The target was a PadR family transcriptional regulator from a Chloroflexota bacterium, possibly represented here by a single domain. Its sequence was MIYHLVIYGEKMKNSGRPLSEQTYFILLSLQSASKHGYAIVRDVQSLSKGRVTLSVSTLYTTLKRLLDDGWIRLLDEVSEGPGKPRKVYEITNKGGNILIAEIQRLDTLVSAARLRGVEGLA

The starting design, a minibinder of 68 residues and the first incumbent, had the sequence VTEEEYDDAMDELFDLFMDILENRRPNEDDLRRIEEIIEKAEDRDDDMRELLAEAEALFRELEAEADQ

Modelled complex:
């Protein structure tokens, strides 16, 4: 498990590439709770303060990639109305570790800026 | 429609579109349900209007593919 060793033993050196903002907010949304696709879109829009709006096509493409990479999984479907049971997505342990590494990377970037005295930071 | 009914319809619409994109072949029940959701959806806000426009575009795209 070289990826696990890298994450636990070193901060940012081998944590992988930066996440796109869309991927970041999707993982962050699913970290708090499993949910349906439209609920992800609403939560991402709220978390990003309106900066990230996911189209249906973008959501599909991103979720499919995350499923293929094993960062998220489908839960057994939950039927809540007429028609087929709807898909519920949840973050995996692998996806959670990726999200934590990215949060740590971003924290390093912000900390460096604060140390250099960039004005306007809260 | 109520806010809860709208949210539930949009959740269903999204899930149907995710299935359609994965399979590239919506079945007749899926198409009928999509049309019902679009017809029942009223302009509630700008995000809903954009999502409905994307749904309509996807539906036309899949109809064109089926004709080929």

In the modelled complex, the binder's helix 1 supplied most of the interface. Its Met10, Phe14, Phe17, Met18 and Leu21 lay against a largely hydrophobic and aromatic surface that included the target's Tyr38, Val41, Val56, Leu59, Tyr60 and Leu63. Around this core, acidic binder residues faced basic target residues: Asp7 paired with Arg42, Asp8 with Arg86, and Asp19 with Lys87. Helix 2 added a salt bridge from Asp30 to the target's Lys84, and helix 3 contributed Glu54, beside the target's Ser55 and Val56. Every structure and every effect on binding described here was computed, not measured in an experiment.

The first variant combined two mutations, glutamate 12 to proline and aspartate 47 to serine. Glu12, in helix 1, rested against the target's Arg86, whereas Asp47, in helix 3, had no steady target contact. Per the model, the pair probably impaired recognition of the target, and the incumbent stayed. Neither new residue could be placed reliably. Proline fits poorly within a helix, which may have contributed, but the two effects were not separated.

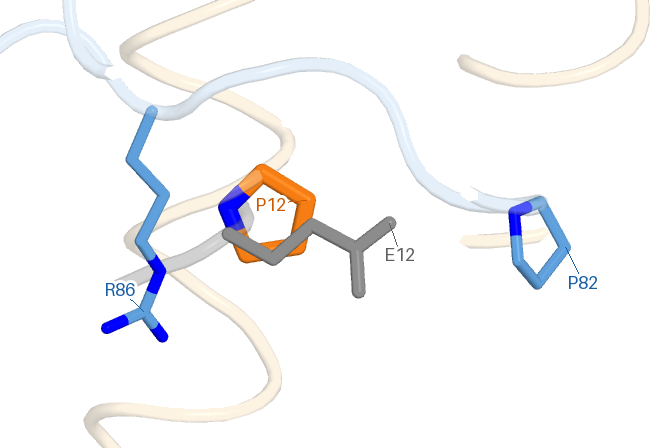
Glutamate 12 to proline in the binder, with the old side chain in gray, the new one in orange, and the target's Pro82 and Arg86 in blue. Only one of the repeated predictions is pictured each time, with dashes for its possible hydrogen bonds; a bond that most other predictions lack is treated as absent in the text.

The next variant carried leucine 21 to phenylalanine, near the end of helix 1, where the leucine lay against the target's Tyr60. Once the mutation was made, the predicted interaction was preserved about as in the incumbent, which was retained. Phe21 kept Tyr60 and also reached the target's Val56 and Ser57, while the binder's Asp11 lost its packing on Tyr38. The larger ring probably suited this hydrophobic patch no better than leucine did.

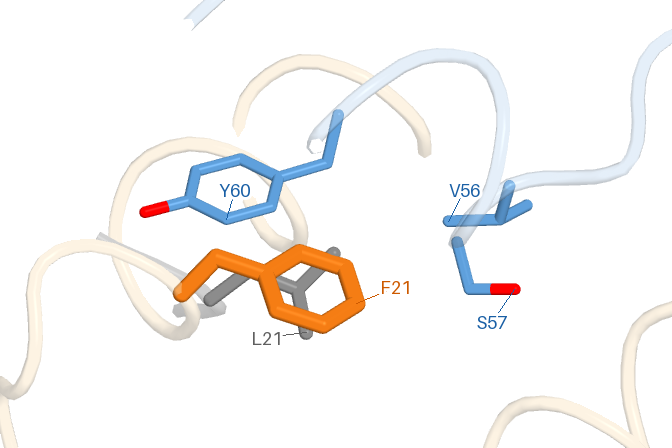
Leucine 21 to phenylalanine in the binder, shown with the target's Val56, Ser57 and Tyr60.

Two mutations were then made together: aspartate 11 to asparagine and leucine 51 to phenylalanine. Asp11, in helix 1, packed on the target's His36 and Tyr38, and its side chain hydrogen-bonded to the backbone of Ala39. Leu51, in helix 3, only grazed Val56. The pair appeared to improve predicted binding, and both mutations were carried forward. Asn11 still packed on His36 but now hydrogen-bonded to the backbone of Tyr38, while Phe51 packed on Tyr38, Val41 and Val56. The binder's Phe14 shifted away from those same three residues and toward Leu63. The added aromatic surface of Phe51 plausibly helped, though the gain could not be divided between the two mutations.

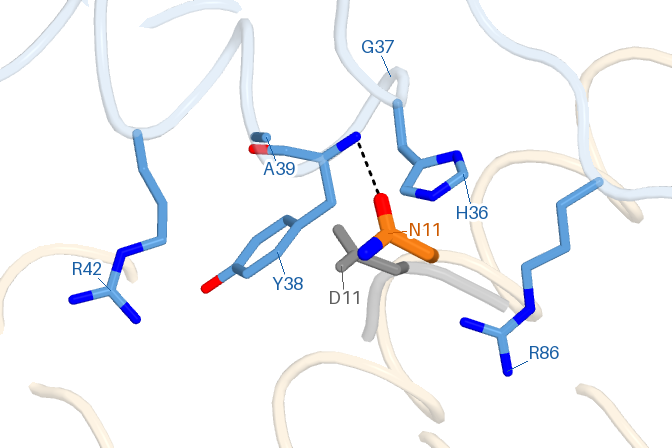
Aspartate 11 to asparagine in the binder, shown with the target's His36, Gly37, Tyr38, Ala39, Arg42 and Arg86.

Glutamate 54 to valine followed. In the incumbent, Glu54 of helix 3 packed on the target's Ser55. The verdict was strongly destabilizing for predicted binding, and the mutation was dropped. Val54 made no steady contact, and salt bridges elsewhere disappeared, from Asp8 to the target's Arg86 and from Glu22 to Lys64, as did Glu22's hydrogen bond to Tyr60. Valine lacks the charge and polarity of glutamate, which may have mattered beside a serine, but the local change alone does not explain the distant losses.

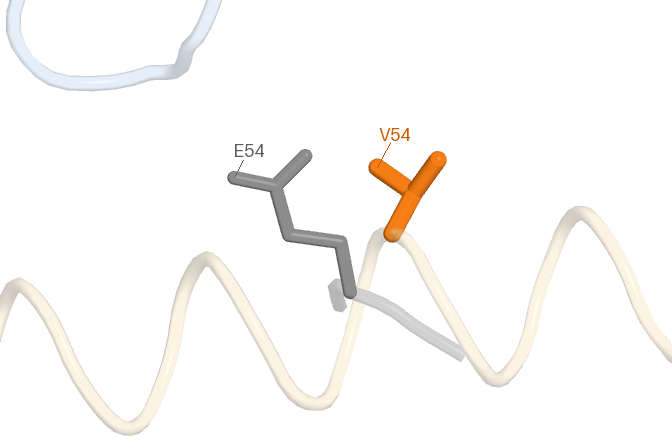
Glutamate 54 to valine, with the earlier binder laid onto the new pose and no target residue close enough to be drawn.

Tyrosine 6 to lysine altered the beginning of helix 1, where the tyrosine made only slight contact with the target's Tyr38. Per the model, this mutation probably enhanced recognition of the target, and it joined the incumbent. Lys6 itself had no steady target contact. Instead, Asn11 gained packing on Tyr38, and Phe14 gained Val56 and Tyr60, while Met48 lost Val41. The benefit therefore coincided with rearrangement elsewhere, and the contacts do not show how lysine produced it.

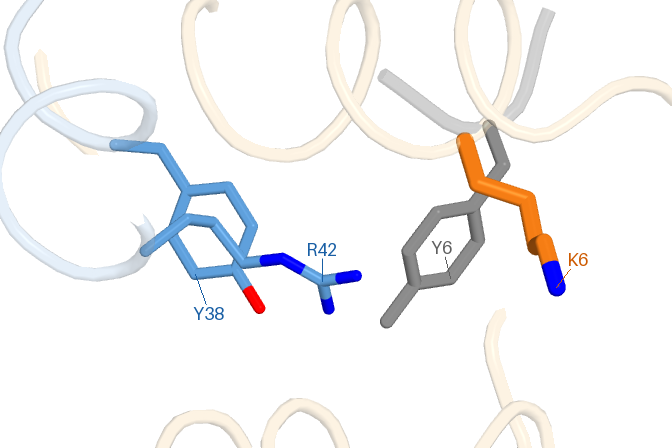
Tyrosine 6 to lysine in the binder, shown with the target's Tyr38 and Arg42.

The mutation in the next variant was phenylalanine 17 to tyrosine, in helix 1, where the phenylalanine packed on the target's Val56. Once it was made, the predicted interaction was undermined, and the incumbent stood. Tyr17 still packed on Val56, and Glu54 gained a hydrogen bond to Ser55. Phe14, however, lost Val56, and two polar links from helix 3 vanished: Asp45 to Arg42 and Asp47 to Gln45. The added hydroxyl may have been unwelcome beside a hydrophobic valine.

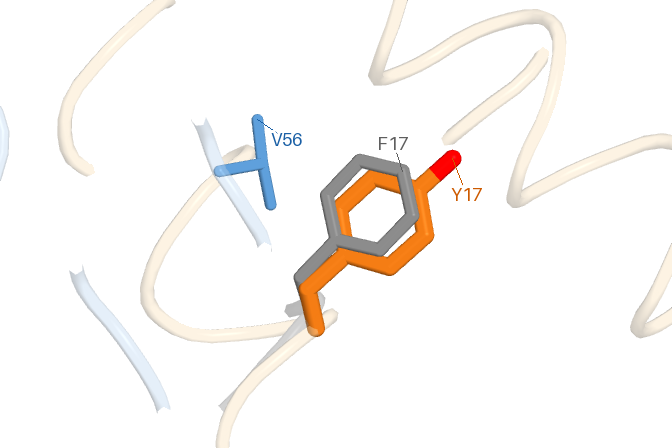
Phenylalanine 17 to tyrosine in the binder, shown with the target's Val56.

Asparagine 11 to arginine revisited a residue that packed on the target's His36 and Tyr38 and whose side chain hydrogen-bonded to the backbone of Tyr38 and Ala39. This mutation appeared to impair predicted binding severely and was not kept. Arg11 touched His36 and Arg86, without the hydrogen bonds, and the whole pose shifted. Phe14 lost Tyr60, Met18 lost Lys87, and Asp45 lost its salt bridge with Arg42. Placing a bulky positive side chain near the target's own arginine was a likely source of strain.

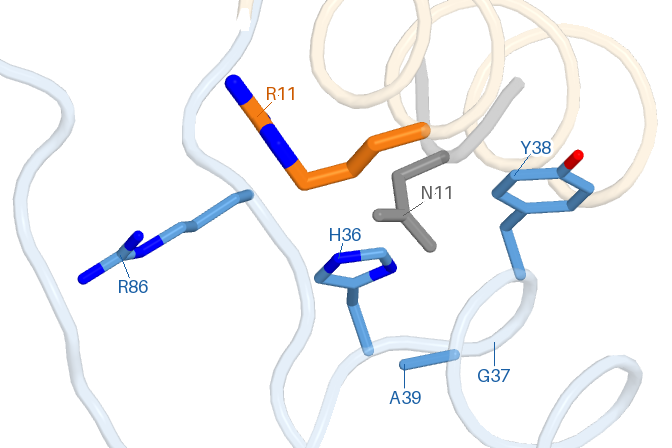
Asparagine 11 to arginine in the binder, shown with the target's His36, Gly37, Tyr38, Ala39 and Arg86.

Next came aspartate 15 to proline. Asp15, in the middle of helix 1, packed on the target's Lys87, and its side chain hydrogen-bonded to that residue's backbone. The variant was predicted to be strongly destabilizing for binding, so Asp15 remained. The model gave no trustworthy placement for Pro15. Proline removes the acidic side chain and tends to disrupt a helix, and either loss could have contributed.

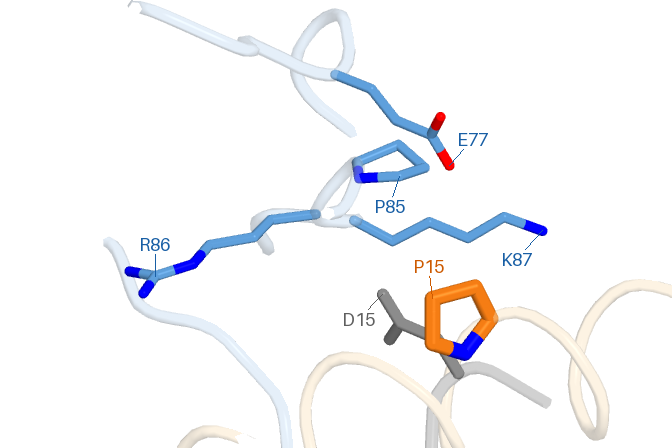
Aspartate 15 to proline in the binder, shown with the target's Glu77, Pro85, Arg86 and Lys87.

Methionine 18 to phenylalanine also lay in helix 1, where the methionine packed on the target's Tyr60 and Lys87. Per the model, the mutation probably enhanced recognition of the target, and Phe18 entered the incumbent. It kept both contacts and added Leu67, although Asp45 lost its salt bridge with Arg42. Because this was the only mutation, the predicted gain belongs to it, and the broader aromatic side chain probably covered more of the hydrophobic surface.

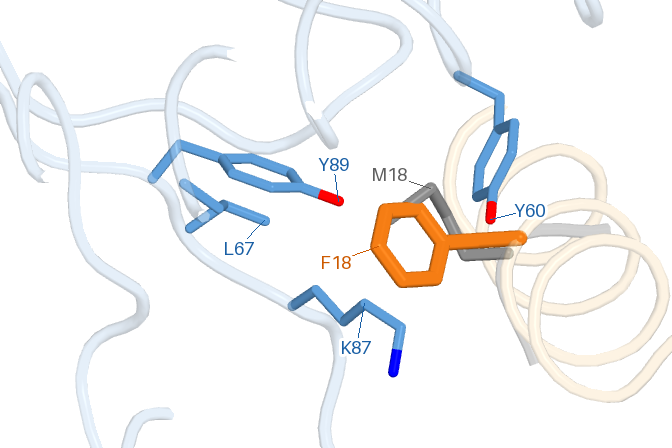
Methionine 18 to phenylalanine in the binder, shown with the target's Tyr60, Leu67, Lys87 and Tyr89.

The following variant replaced glutamate 50 with arginine in helix 3. Glu50 merely grazed the target's Thr53. With the mutation in place, the predicted interaction was severely undermined, and the incumbent was unchanged. Arg50 had no steady contact. Phe14 moved onto Tyr38 and Val41 but lost Tyr60 and Leu63, while Phe18 exchanged Leu67 for Val56. Reversing the charge may have disturbed the arrangement, but the contacts at position 50 explain little.

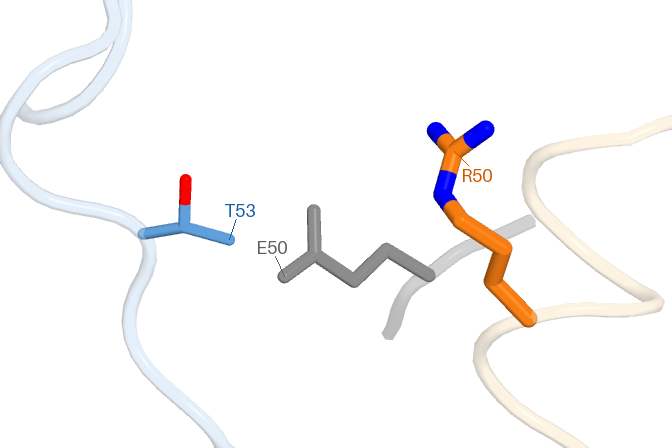
Glutamate 50 to arginine in the binder, shown with the target's Thr53.

Phenylalanine 17 to tyrosine was then tried again, now beside Phe18; Phe17 still packed on the target's Val56. The mutation appeared to impair predicted binding, this time by a large margin, and was rejected. Tyr17 touched Ser57 and Tyr60 as well as Val56, and Phe14 gained Tyr89, but Leu58 lost Val56. The extra contacts did not compensate, consistent with a cost for placing a hydroxyl in this hydrophobic area.

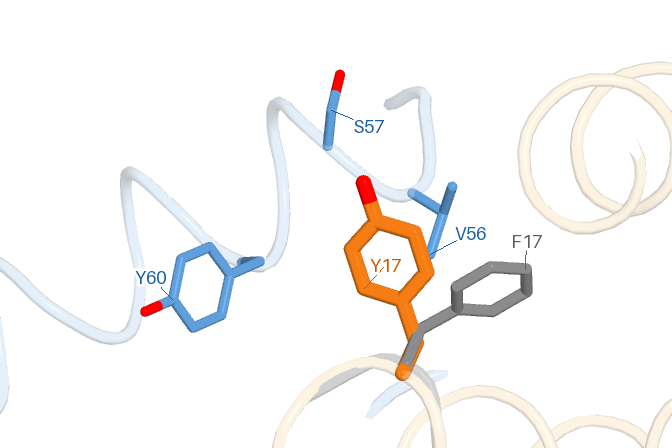
Phenylalanine 17 to tyrosine beside Phe18 in the binder, shown with the target's Val56, Ser57 and Tyr60.

The same tyrosine was next paired with glutamate 50 to arginine. As before, Phe17 packed on the target's Val56, and Glu50 grazed Thr53. The verdict was destabilizing for predicted binding, though less so than for either mutation alone, and neither was kept. Tyr17 held Val56, Arg50 still grazed Thr53, and Asp19 gained a salt bridge with Lys84, while Leu58 lost Val56. That new charge pairing may have softened the penalty, but the contacts do not settle the matter.

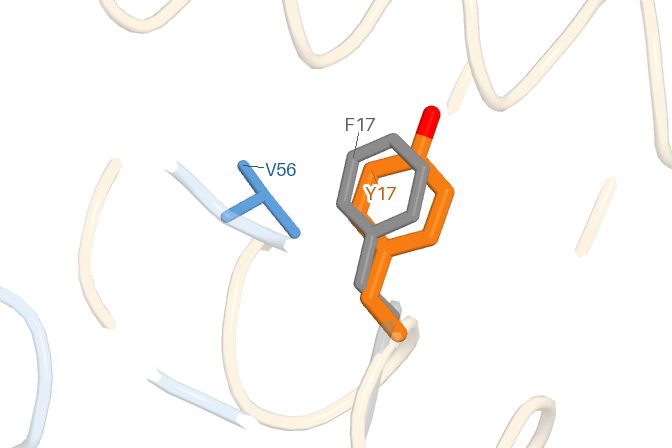
Phenylalanine 17 to tyrosine, made together with glutamate 50 to arginine, shown with the target's Val56.

Glutamate 22 to aspartate shortened an acidic side chain near the end of helix 1. Glu22 hydrogen-bonded to the target's Tyr60 and both packed on and formed a salt bridge with Lys64. Per the model, the mutation probably left recognition of the target intact, and the incumbent was retained. Asp22 preserved the hydrogen bond and the salt bridge, now packing on Tyr60, and Asp19 gained a salt bridge with Lys84. Keeping the negative charge probably accounted for the tolerance.

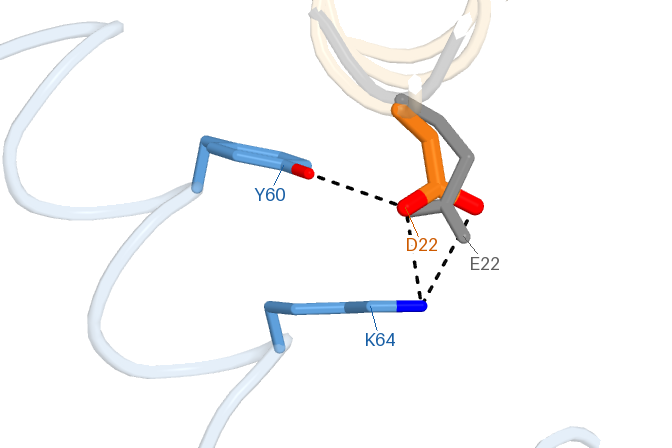
Glutamate 22 to aspartate in the binder, shown with the target's Tyr60 and Lys64.

Leucine 58 to asparagine changed a helix 3 residue that packed on the target's Val56. Once it was made, the predicted interaction was undermined, and leucine was kept. Asn58 only skimmed Val56 and Ser57, even as Asp19 gained a salt bridge with Lys84. A polar amide was probably a poor substitute for leucine against valine.

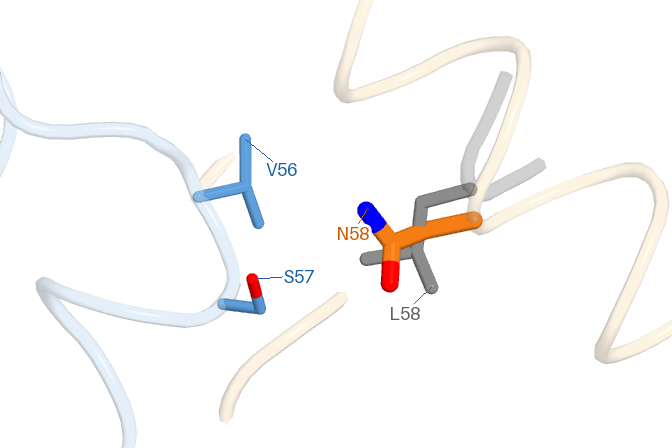
Leucine 58 to asparagine in the binder, shown with the target's Val56 and Ser57.

At the same position, leucine 58 to phenylalanine kept the hydrophobic character but added bulk, again in place of a side chain packed on the target's Val56. This mutation appeared to impair predicted binding greatly, and the incumbent stood. Phe58 made no steady target contact, which suggests that the larger ring was not accommodated where leucine had been.

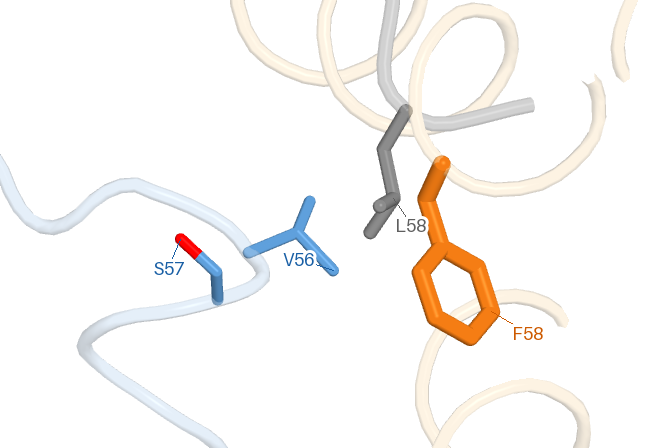
Leucine 58 to phenylalanine in the binder, shown with the target's Val56 and Ser57.

Leucine 58 to tyrosine introduced both a ring and a hydroxyl where leucine had packed on the target's Val56. The variant was judged destabilizing for predicted binding, and it was set aside. Tyr58 packed on Ser57 instead of Val56, and Phe14 also lost Val56. Size and polarity may both have worked against it.

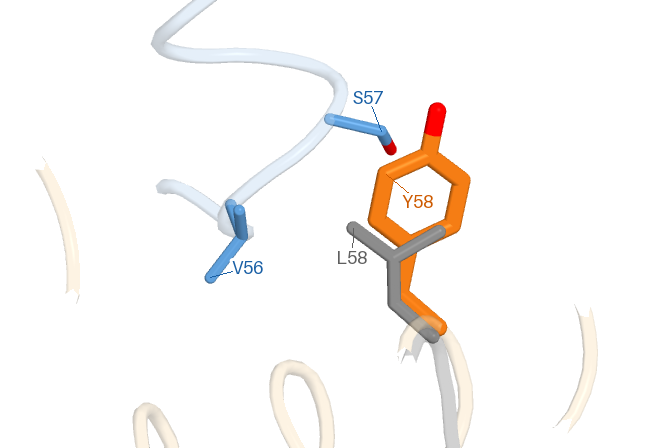
Leucine 58 to tyrosine in the binder, shown with the target's Val56 and Ser57.

Aspartate 15 to tyrosine returned to the middle of helix 1. In the incumbent, Asp15 packed on the target's Arg86 and Lys87, and its side chain hydrogen-bonded to the backbone of Lys87. Per the model, the mutation probably impaired recognition of the target severely, and Asp15 was retained. No dependable placement emerged for Tyr15. A bulky, uncharged ring probably could not replace a compact acidic group beside two basic residues.

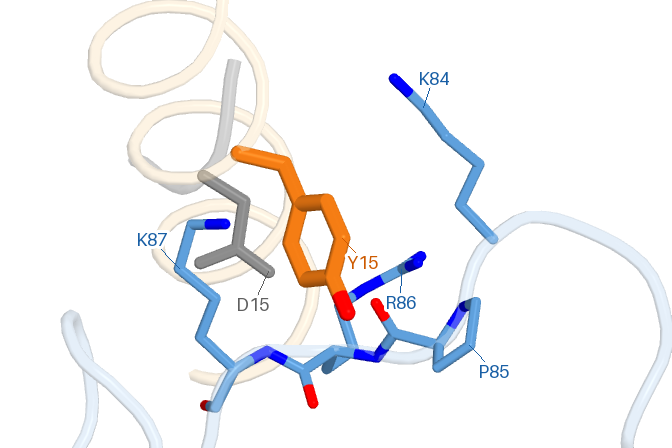
Aspartate 15 to tyrosine, with the variant laid onto the earlier design's pose and the target's Lys84, Pro85, Arg86 and Lys87 shown.

Leucine 21 to histidine again tested the residue packed on the target's Tyr60. Once the mutation was made, the predicted interaction was preserved about as in the incumbent, which did not change. His21 kept Tyr60, Glu22 also packed there, Asp45 formed a salt bridge with Arg42, and Glu54 hydrogen-bonded to Ser55. Histidine's ring could still lie against the tyrosine, which may be why the change was tolerated.

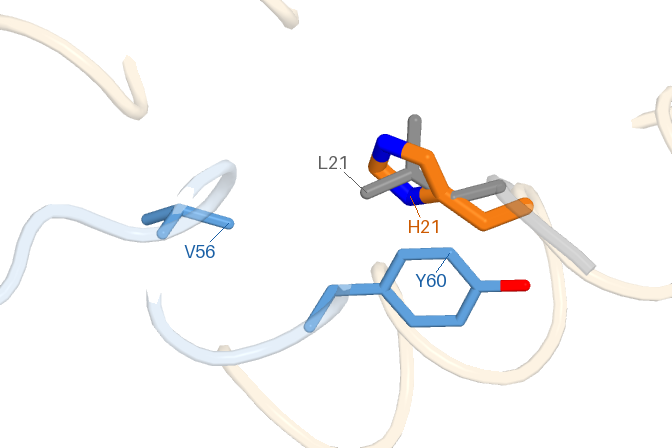
Leucine 21 to histidine in the binder, shown with the target's Val56 and Tyr60.

The best design overall was thus the incumbent bearing Lys6, Asn11, Phe18 and Phe51, predicted to bind far better than the starting design. Its sequence was VTEEEKDDAMNELFDLFFDILENRRPNEDDLRRIEEIIEKAEDRDDDMREFLAEAEALFRELEAEADQ

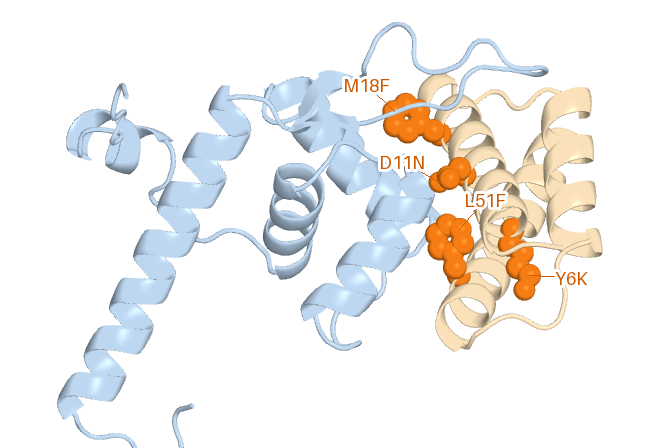
The whole complex, with the target in pale blue, the binder in pale orange, and the side chains that differ from the starting design as orange spheres.

Taken together, the predictions favored a binder that set a hydrophobic ridge against the target's Tyr38, Val41, Val56, Tyr60, Leu63 and Leu67, bordered by acidic groups facing its basic residues. In helix 1, Phe14 lay at the center of this ridge, although it was never mutated. Position 17 favored phenylalanine over tyrosine, and position 18 favored phenylalanine over methionine. Position 21 was more permissive, accepting leucine, phenylalanine or histidine. In helix 3, position 58 favored leucine over asparagine, phenylalanine and tyrosine, while phenylalanine at position 51 looked useful, with the reservation that it arrived together with Asn11. Among the polar positions, Asp15 was best left alone, an acid of either length served at position 22 beside Lys64, and Glu54 was preferred to valine. Asparagine was clearly favored over arginine at position 11, but its advantage over aspartate was not isolated. Lysine at position 6 helped for reasons the contacts leave open. The predictions advised against proline within helix 1, most clearly at position 15, against arginine at positions 11 and 50, and against polar or oversized replacements where a snug hydrophobic side chain already met Val56.